Client: My target is a DUF1905 domain-containing protein from Micrococcales, possibly just one domain of it: MSIQTGPTDWQFTGAIGVDVKGDVWSCVEVPGSVEAFGTGRSVKVVATVDDQPWTGGLMPTGTGGHMLSVSAKLRKRLGKEIGDEVTVRITERLT

My starting antibody Fv is: VH: QVQLVQSGAEVKKPGASVKVSCKAFGYTFTRGSMHWVRQAPGQGLEWVGWINPNNGETNYAQKFQGRVTMTRDTSISTAYMELSRLRSDDTAVYYCARLDHDEDFKEIWGQGTMVTVSS VL: DIQMTQSPSSVSASVGDRVTIACRASESVKYEVNWYQQRPGKAPQLLIYADIFLQSGVPSRFSGSGSGTDFTLTINSLQPEDFATYYCQQTDRKPDTFGGGTKLEIK

Predicted complex (target, then binder):
């Protein structure tokens, strides 16, 4: 269950909203990510969010996980807000 | 136009207390933690603590535990830091800052408040 | 508390130089280290967050790297506006702690 750099196909659904040290960030948690990537540090990926292109860094949550940022621009395009679910598909690990 | 505006410079004697205010503009005050960071003249940055403006929860650096109190008034979007039993080595610029980061909550700093403690 | 030790405390360099600033943690930092720039008389500004991500508006000549206890900020091809003081920060455990700073001066 270790995702190496290169192509992959990992899909999950999650709600927008991550509690990060007392604040709610507009991010989606990546389930089981530390074990899957073999690191708790940031990892760059290519993905989709509700079929919209997404490329960027998965940031550490600070509690042993990663999160994917769902920007205000992307949320507007999706018609979604904090609390709503999105489907994320990671198609490549870049680091 | 998101900004944090702090109260003006203070001159205090040892043993006194100081209360610095930090008023938020242009964002929902209760979203995002408010941190306090100080910088003695010619020195580096030192984290003092933070407050969750929504529920009032605080966390202080151990060095300041028992001497610092952080509060907020959500009706006027203002955070406060009070430091008691002042010593000369408390002389510093005190900053409020929203240090939490994501694409929607960019980090912002107040302009700083100089607190001078002299006999 | 996790202590962050920066080196060097100051460095003199010329426009166009490559500069590397190191930050060492007293304990392993599992998740992220941030970097700040502070110009004289100004509040600090976030430069790099989560080890490697540039804050909006930060030029690509800045980069961060590292893991465990050893972290590095690199500035390629120094520009006149880069002469400032730089601080690392850990946020893994409260209290958040900053390094002692590295002052970058024009040679």
């Amino acid at each position: 269950m270790s995702i190496q750099t290169g192509p992959t196909d990992w899909q999950f659904t999650g709600a927008i909203g991550v509690d990060v040290k007392g604040d709610v960030w507009s991010c989606v948690e990546v389930p089981g990510s530390v074990e899957a990537f073999g690191t708790g540090r940031s990892v760059k990926v290519v993905a989709t969010v509700d079929d919209q292109p997404w490329t960027g860094g998965l940031m550490p949550t600070g509690t042993g996980g990663h999160m994917l940022s769902v920007s205000a621009k992307l949320r507007k395009r999706l018609g979604k807000e904090i609390g709503d679910e999105v489907t994320v598909r990671i198609t490549e690990r870049l680091t | 136009q998101v900004q944090l505006v702090q109260s003006g410079a203070e001159v205090k004697k040892p043993g006194a207390s100081v209360k610095v205010s930090c008023k938020a503009f242009g964002y929902t005050f209760t979203r995002g933690s408010m941190h306090w960071v100080r910088q003695a003249p010619g020195q580096g940055l030192e984290w003092v603590g933070w407050i969750n403006p929504n529920n009032g929860e605080t966390n202080y650096a151990q060095k300041f535990q028992g001497r610092v109190t952080m509060t907020r008034d959500t009706s006027i979007s203002t955070a406060y830091m009070e430091l008691s039993r002042l010593r000369s080595d408390d002389t510093a610029v005190y900053y409020c800052a929203r240090l939490d980061h994501d694409e929607d909550f960019k980090e912002i700093w107040g302009q700083g408040t100089m607190v001078t403690v002299s006999s | 508390d996790i202590q962050m030790t920066q080196s060097p405390s100051s460095v003199s360099a010329s426009v166009g130089d490559r500069v590397t600033i190191a930050c060492r943690a007293s304990e392993s930092v599992k998740y992220e280290v941030n970097w700040y720039q502070q110009r004289p008389g100004k509040a600090p500004q976030l430069l790099i967050y989560a080890d490697i991500f540039l804050q909006s508006g930060v030029p690509s000549r800045f980069s961060g790297s590292g893991s465990g206890t050893d972290f590095t900020l690199t500035i390629n091809s120094l520009q006149p506006e880069d002469f400032a003081t730089y601080y690392c920060q850990q946020t893994d455990r409260k209290p958040d702690t900053f390094g002692g700073g590295t002052k970058l001066e024009i040679k």

Where is the site?

Consultant: It spans strands, loops and a helix, including basic K21, R41 and R75 and hydrophobic W25 and M59. Antibody residues carry HC or LC for heavy or light chain, numbered sequentially along each; unprefixed residues are the target's. All structures and binding effects here are computed, not measured.

Client: True or false: LC E32→M, LC D51→A and LC I52→D strengthen binding.

Consultant: False; predicted binding weakens, so the start remains our template. No reliable pose emerges, but removing LC D51's salt bridge to R41 and LC I52's packing against K44 may contribute.

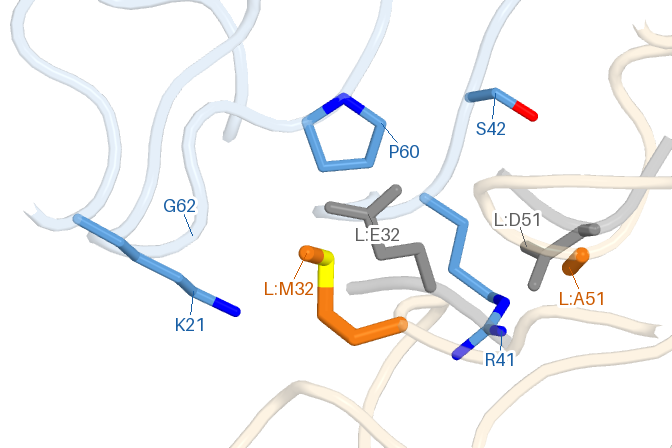
LC E32→M and LC D51→A overlaid on the earlier pose near R41 and S42, with old side chains gray, new ones orange and target residues blue. Each close-up shows one of several predicted models, with close polar atoms joined by dashes; only those that persist from model to model count as bonds in the text.

Client: Would you expect LC K30→L and LC P95→A to help engagement?

Consultant: Yes, the predicted gain is large, and this becomes the template. In CDR-L1, LC 30 trades a backbone hydrogen bond to R41 for one to G62, where it also packs. LC 95 makes no lasting contact either way, though losing proline could relax its loop. Either mutation may be responsible.

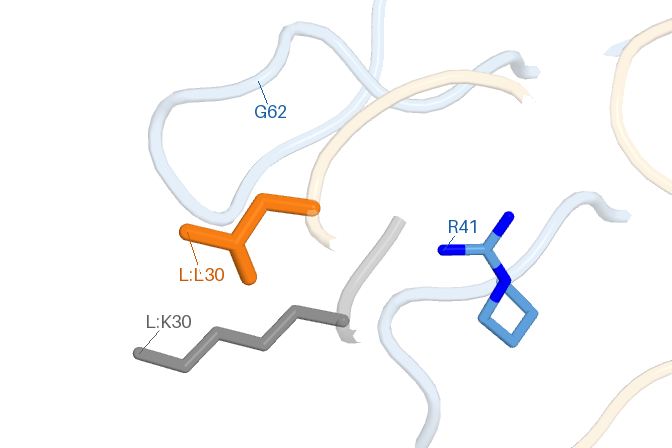
LC K30→L near R41 and G62, with the old binder overlaid on the new pose.

Client: What would you expect from HC S33→R, HC D100→R and LC D51→R?

Consultant: I expect much weaker binding. HC R33 gains a hydrogen bond to K21's backbone, but HC 100 leaves W25, and LC R51 replaces a salt bridge with positive charge beside R41, which probably repels it.

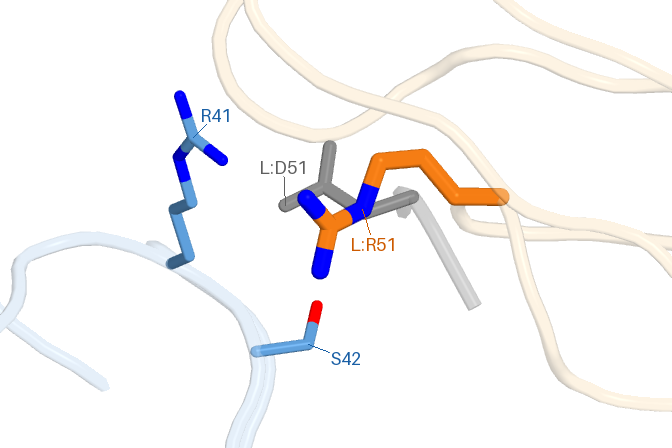
LC D51→R beside R41 and S42.

Client: True or false: LC L30→S and LC I52→S improve binding.

Consultant: False; modelled binding gets weaker. LC 30 loses its hydrogen bond and packing with G62, and LC 52 lets go of S42 and K44. Serine may be too small to fill these spots.

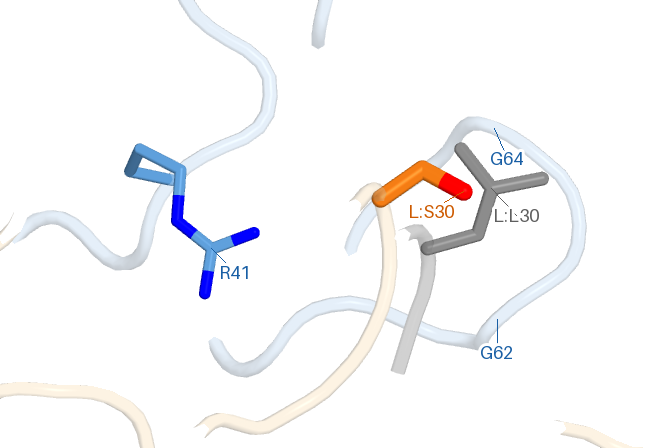
LC L30→S near R41, G62 and G64.

Client: Should LC A50→S and LC D96→N help the antibody engage?

Consultant: No, they are predicted to hinder it. LC S50 adds a hydrogen bond to S42, but neutral LC N96 cannot keep the salt bridge to K21, and HC D102 loses its bonds to S26. The losses seem to outweigh the gain.

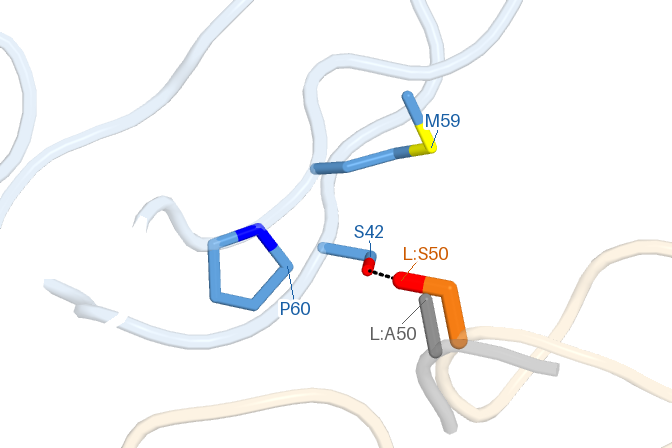
LC A50→S beside S42 and M59.

Client: What, if anything, do HC H101→L, HC D104→L and LC F53→A do to binding?

Consultant: They are predicted to weaken it greatly, leaving no dependable pose. In the template, HC H101 only grazes W25, but HC D104 bonds with S26, A72 and R75, and LC F53 rests against S42, K44, G57 and M59. Leucine cannot make those polar bonds, nor alanine cover that surface, so both are suspects.

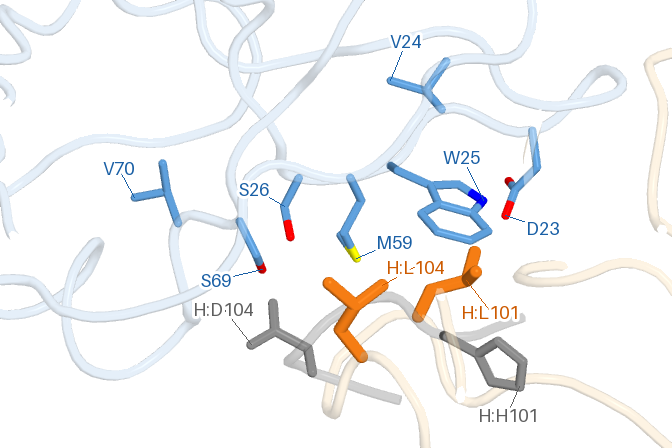
HC D104→L and HC H101→L overlaid on the earlier pose near W25 and S26.

Client: True or false: HC D102→S and LC R93→G strengthen binding.

Consultant: False; computed binding is far weaker, and the pose is uncertain. The template's HC D102 packs against W25 and hydrogen-bonds to S26, which serine may not manage. LC R93 only brushes K21 and G22, though glycine could loosen its loop.

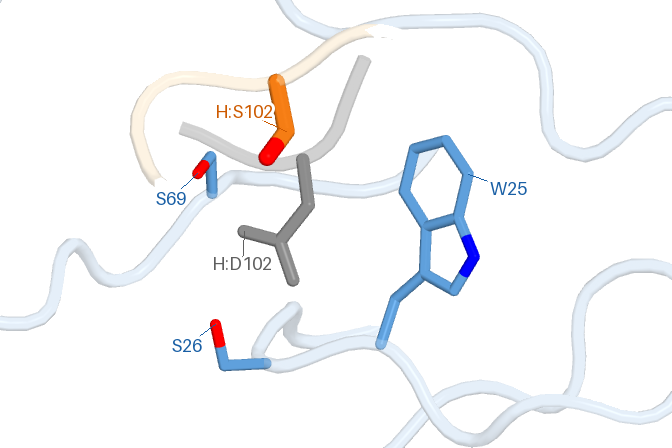
HC D102→S near W25, S26 and S69.

Client: Would you expect LC L30→K and LC I52→M to help?

Consultant: Yes, predicted binding improves, making this the template. Lysine keeps leucine's contacts with G62, while LC M52 touches S42 without isoleucine's contact to K44. These contacts do not explain the gain.

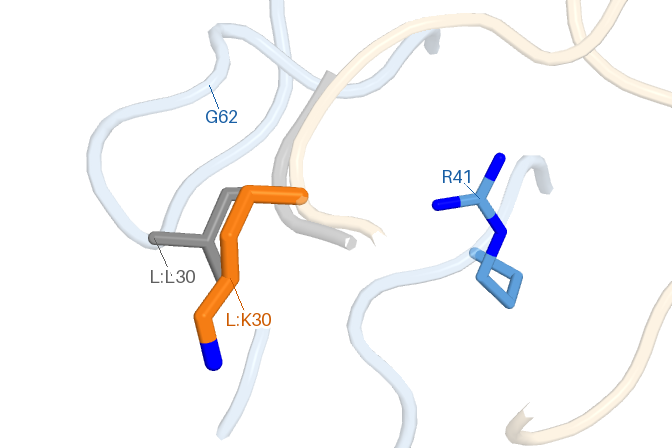
LC L30→K beside R41 and G62.

Client: Tell me what to expect from HC D100→P, LC D51→P and LC R93→M.

Consultant: Expect far weaker binding. HC 100 leaves W25, LC 93 leaves K21, and LC 51 exchanges its bonds with R41 and S42 for packing against G57 and M59. The pose shifts, and HC D104 loses its polar bonds. The prolines may distort their loops.

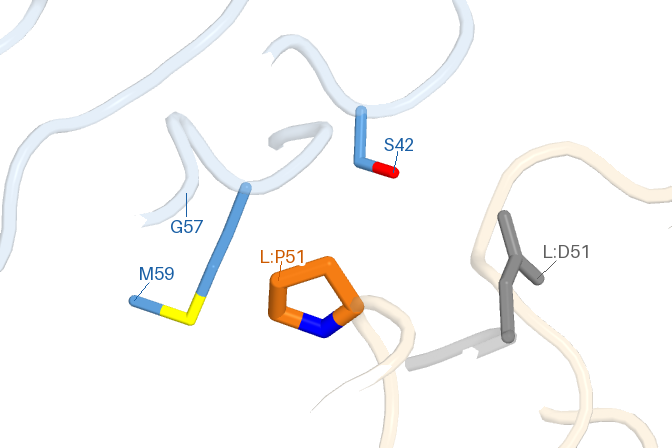
LC D51→P near S42, G57 and M59, with the old binder overlaid on the new pose.

Client: True or false: HC K106→T, LC K30→L and LC E32→M tighten binding.

Consultant: False; predicted binding is essentially unchanged, so the template stays. HC 106 has no stable contact either way, and LC 30 still holds G62. LC 32 keeps W25 and adds M59, perhaps offset by LC F53 leaving M59 and LC R93 leaving K21.

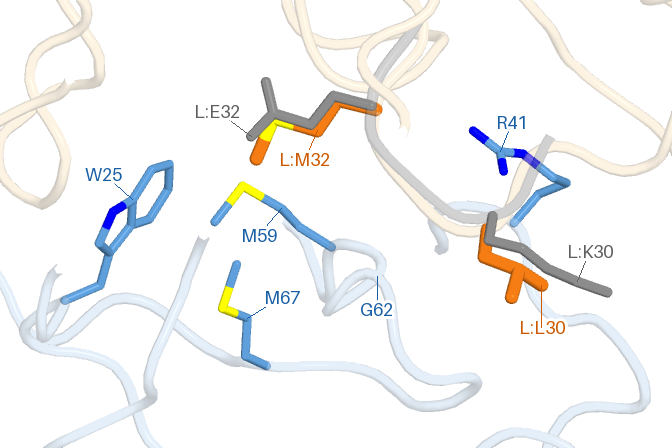
LC K30→L and LC E32→M near W25, M59 and G62.

Client: Would LC K30→L and LC E32→M help alongside LC R93→I?

Consultant: Yes, modelled engagement improves, and this becomes the template. LC 30 and LC 32 keep G62 and W25, while LC 93 eases away from K21. HC H101 and HC F105 replace HC D100 and HC D102 against W25, whose ring may prefer aromatic neighbors. The previous variant also changes HC 106, so LC I93 cannot take sole credit.

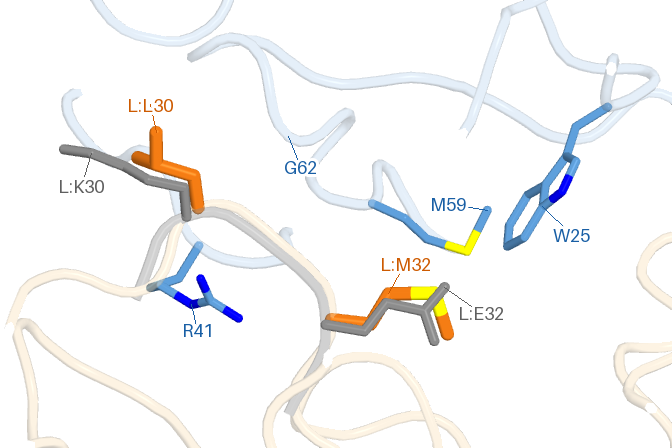
LC K30→L and LC E32→M with W25, R41, M59 and G62.

Client: How should HC L99→I and LC L30→F affect binding, if at all?

Consultant: I expect no real change, and the template stands. HC 99 loses its packing against W25, while LC F30 keeps both G62 contacts, consistent with a backbone bond that many side chains can support.

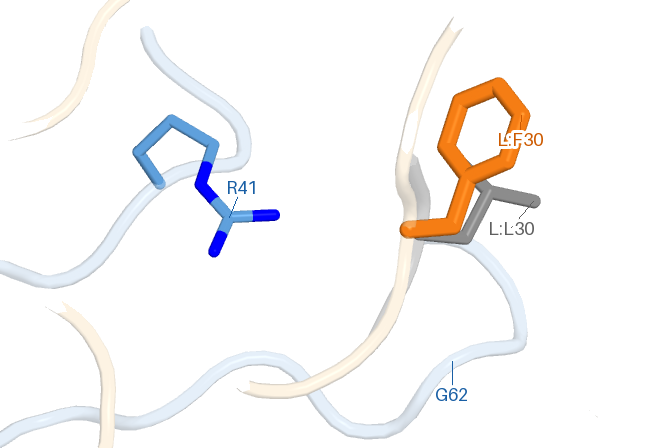
LC L30→F beside R41 and G62.

Client: True or false: HC D102→S and LC D92→F strengthen binding.

Consultant: False; predicted binding falls sharply. HC 102 gives up S26 and its R75 salt bridge for packing against W25. LC 92 trades a backbone bond to K21 for contact with G62, and the pose shifts. HC D104 picks up S26 and R75, apparently without making up the loss.

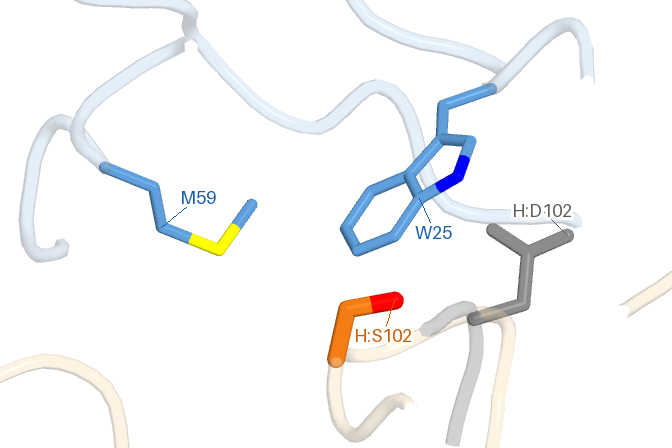
HC D102→S near W25 and M59, with the old binder overlaid on the new pose.

Client: Do you expect HC P53→A, LC L30→T and LC M32→P to aid engagement?

Consultant: No, computed engagement seems unaffected, so none carries forward. HC 53 has no lasting contact either way. LC T30 adds a hydrogen bond to G62, while LC 32 moves from W25 to P60; these changes may balance out.

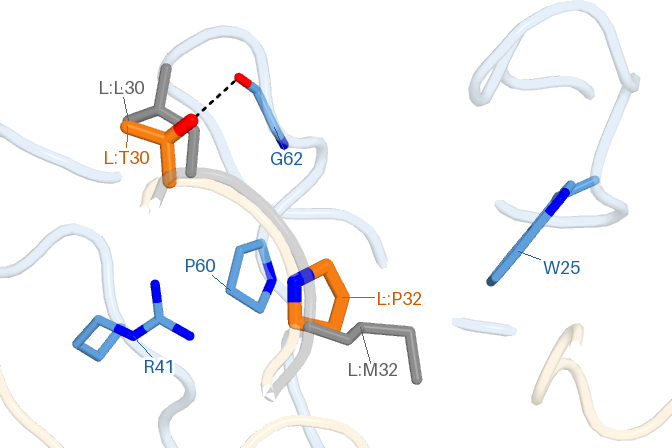
LC L30→T and LC M32→P near W25, P60 and G62.

Client: What would HC R31→E and LC V33→I do to binding?

Consultant: They are expected to weaken it. HC 31 no longer puts positive charge near R75, but glutamate finds no steady partner, and LC 33 still only grazes R41. The cost may lie elsewhere: HC D102 loses S26 and R75, and HC F105 leaves W25.

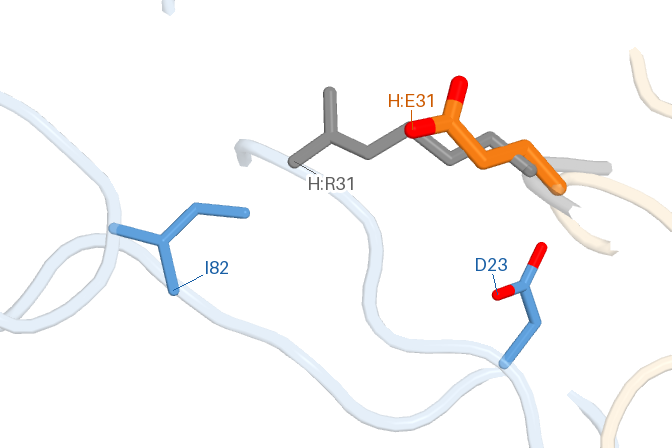
HC R31→E with D23 and I82.

Client: Which design is best overall?

Consultant: The one carrying LC K30→L, LC E32→M, LC I52→M, LC R93→I and LC P95→A. It has a confidently modelled interface and far better predicted binding than the start: VH: QVQLVQSGAEVKKPGASVKVSCKAFGYTFTRGSMHWVRQAPGQGLEWVGWINPNNGETNYAQKFQGRVTMTRDTSISTAYMELSRLRSDDTAVYYCARLDHDEDFKEIWGQGTMVTVSS VL: DIQMTQSPSSVSASVGDRVTIACRASESVLYMVNWYQQRPGKAPQLLIYADMFLQSGVPSRFSGSGSGTDFTLTINSLQPEDFATYYCQQTDIKADTFGGGTKLEIK

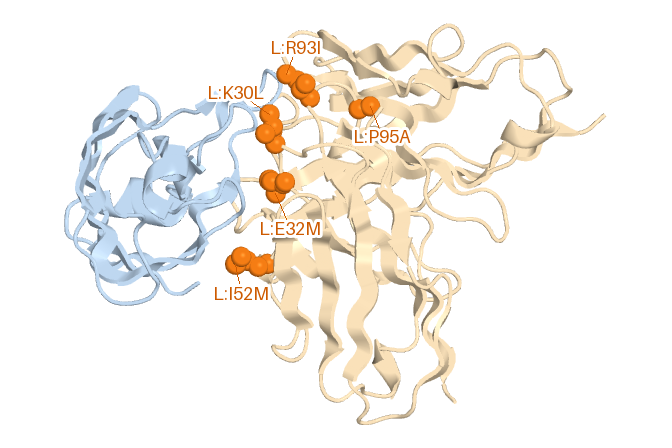
The final complex, with the target pale blue, the antibody pale orange and side chains that differ from the start as orange spheres.

Client: So what does this target want from a binder?

Consultant: The predictions favor acidic side chains facing its basic ones: LC D51 at R41, LC D96 at K21, and HC D102 at R75, also bonding to S26. They favor aromatic or hydrophobic cover for W25 and M59, notably from HC H101, HC F105 and LC F53. LC 30 holds G62 through its backbone and can do so as leucine, lysine, phenylalanine or threonine, while LC 52 suits methionine or isoleucine.

They argue against removing those acids, placing arginine beside R41, shrinking LC F53, or pairing serines at LC 30 and LC 52 or prolines at HC 100 and LC 51. Because every variant combines mutations, each preference for a single position remains an inference.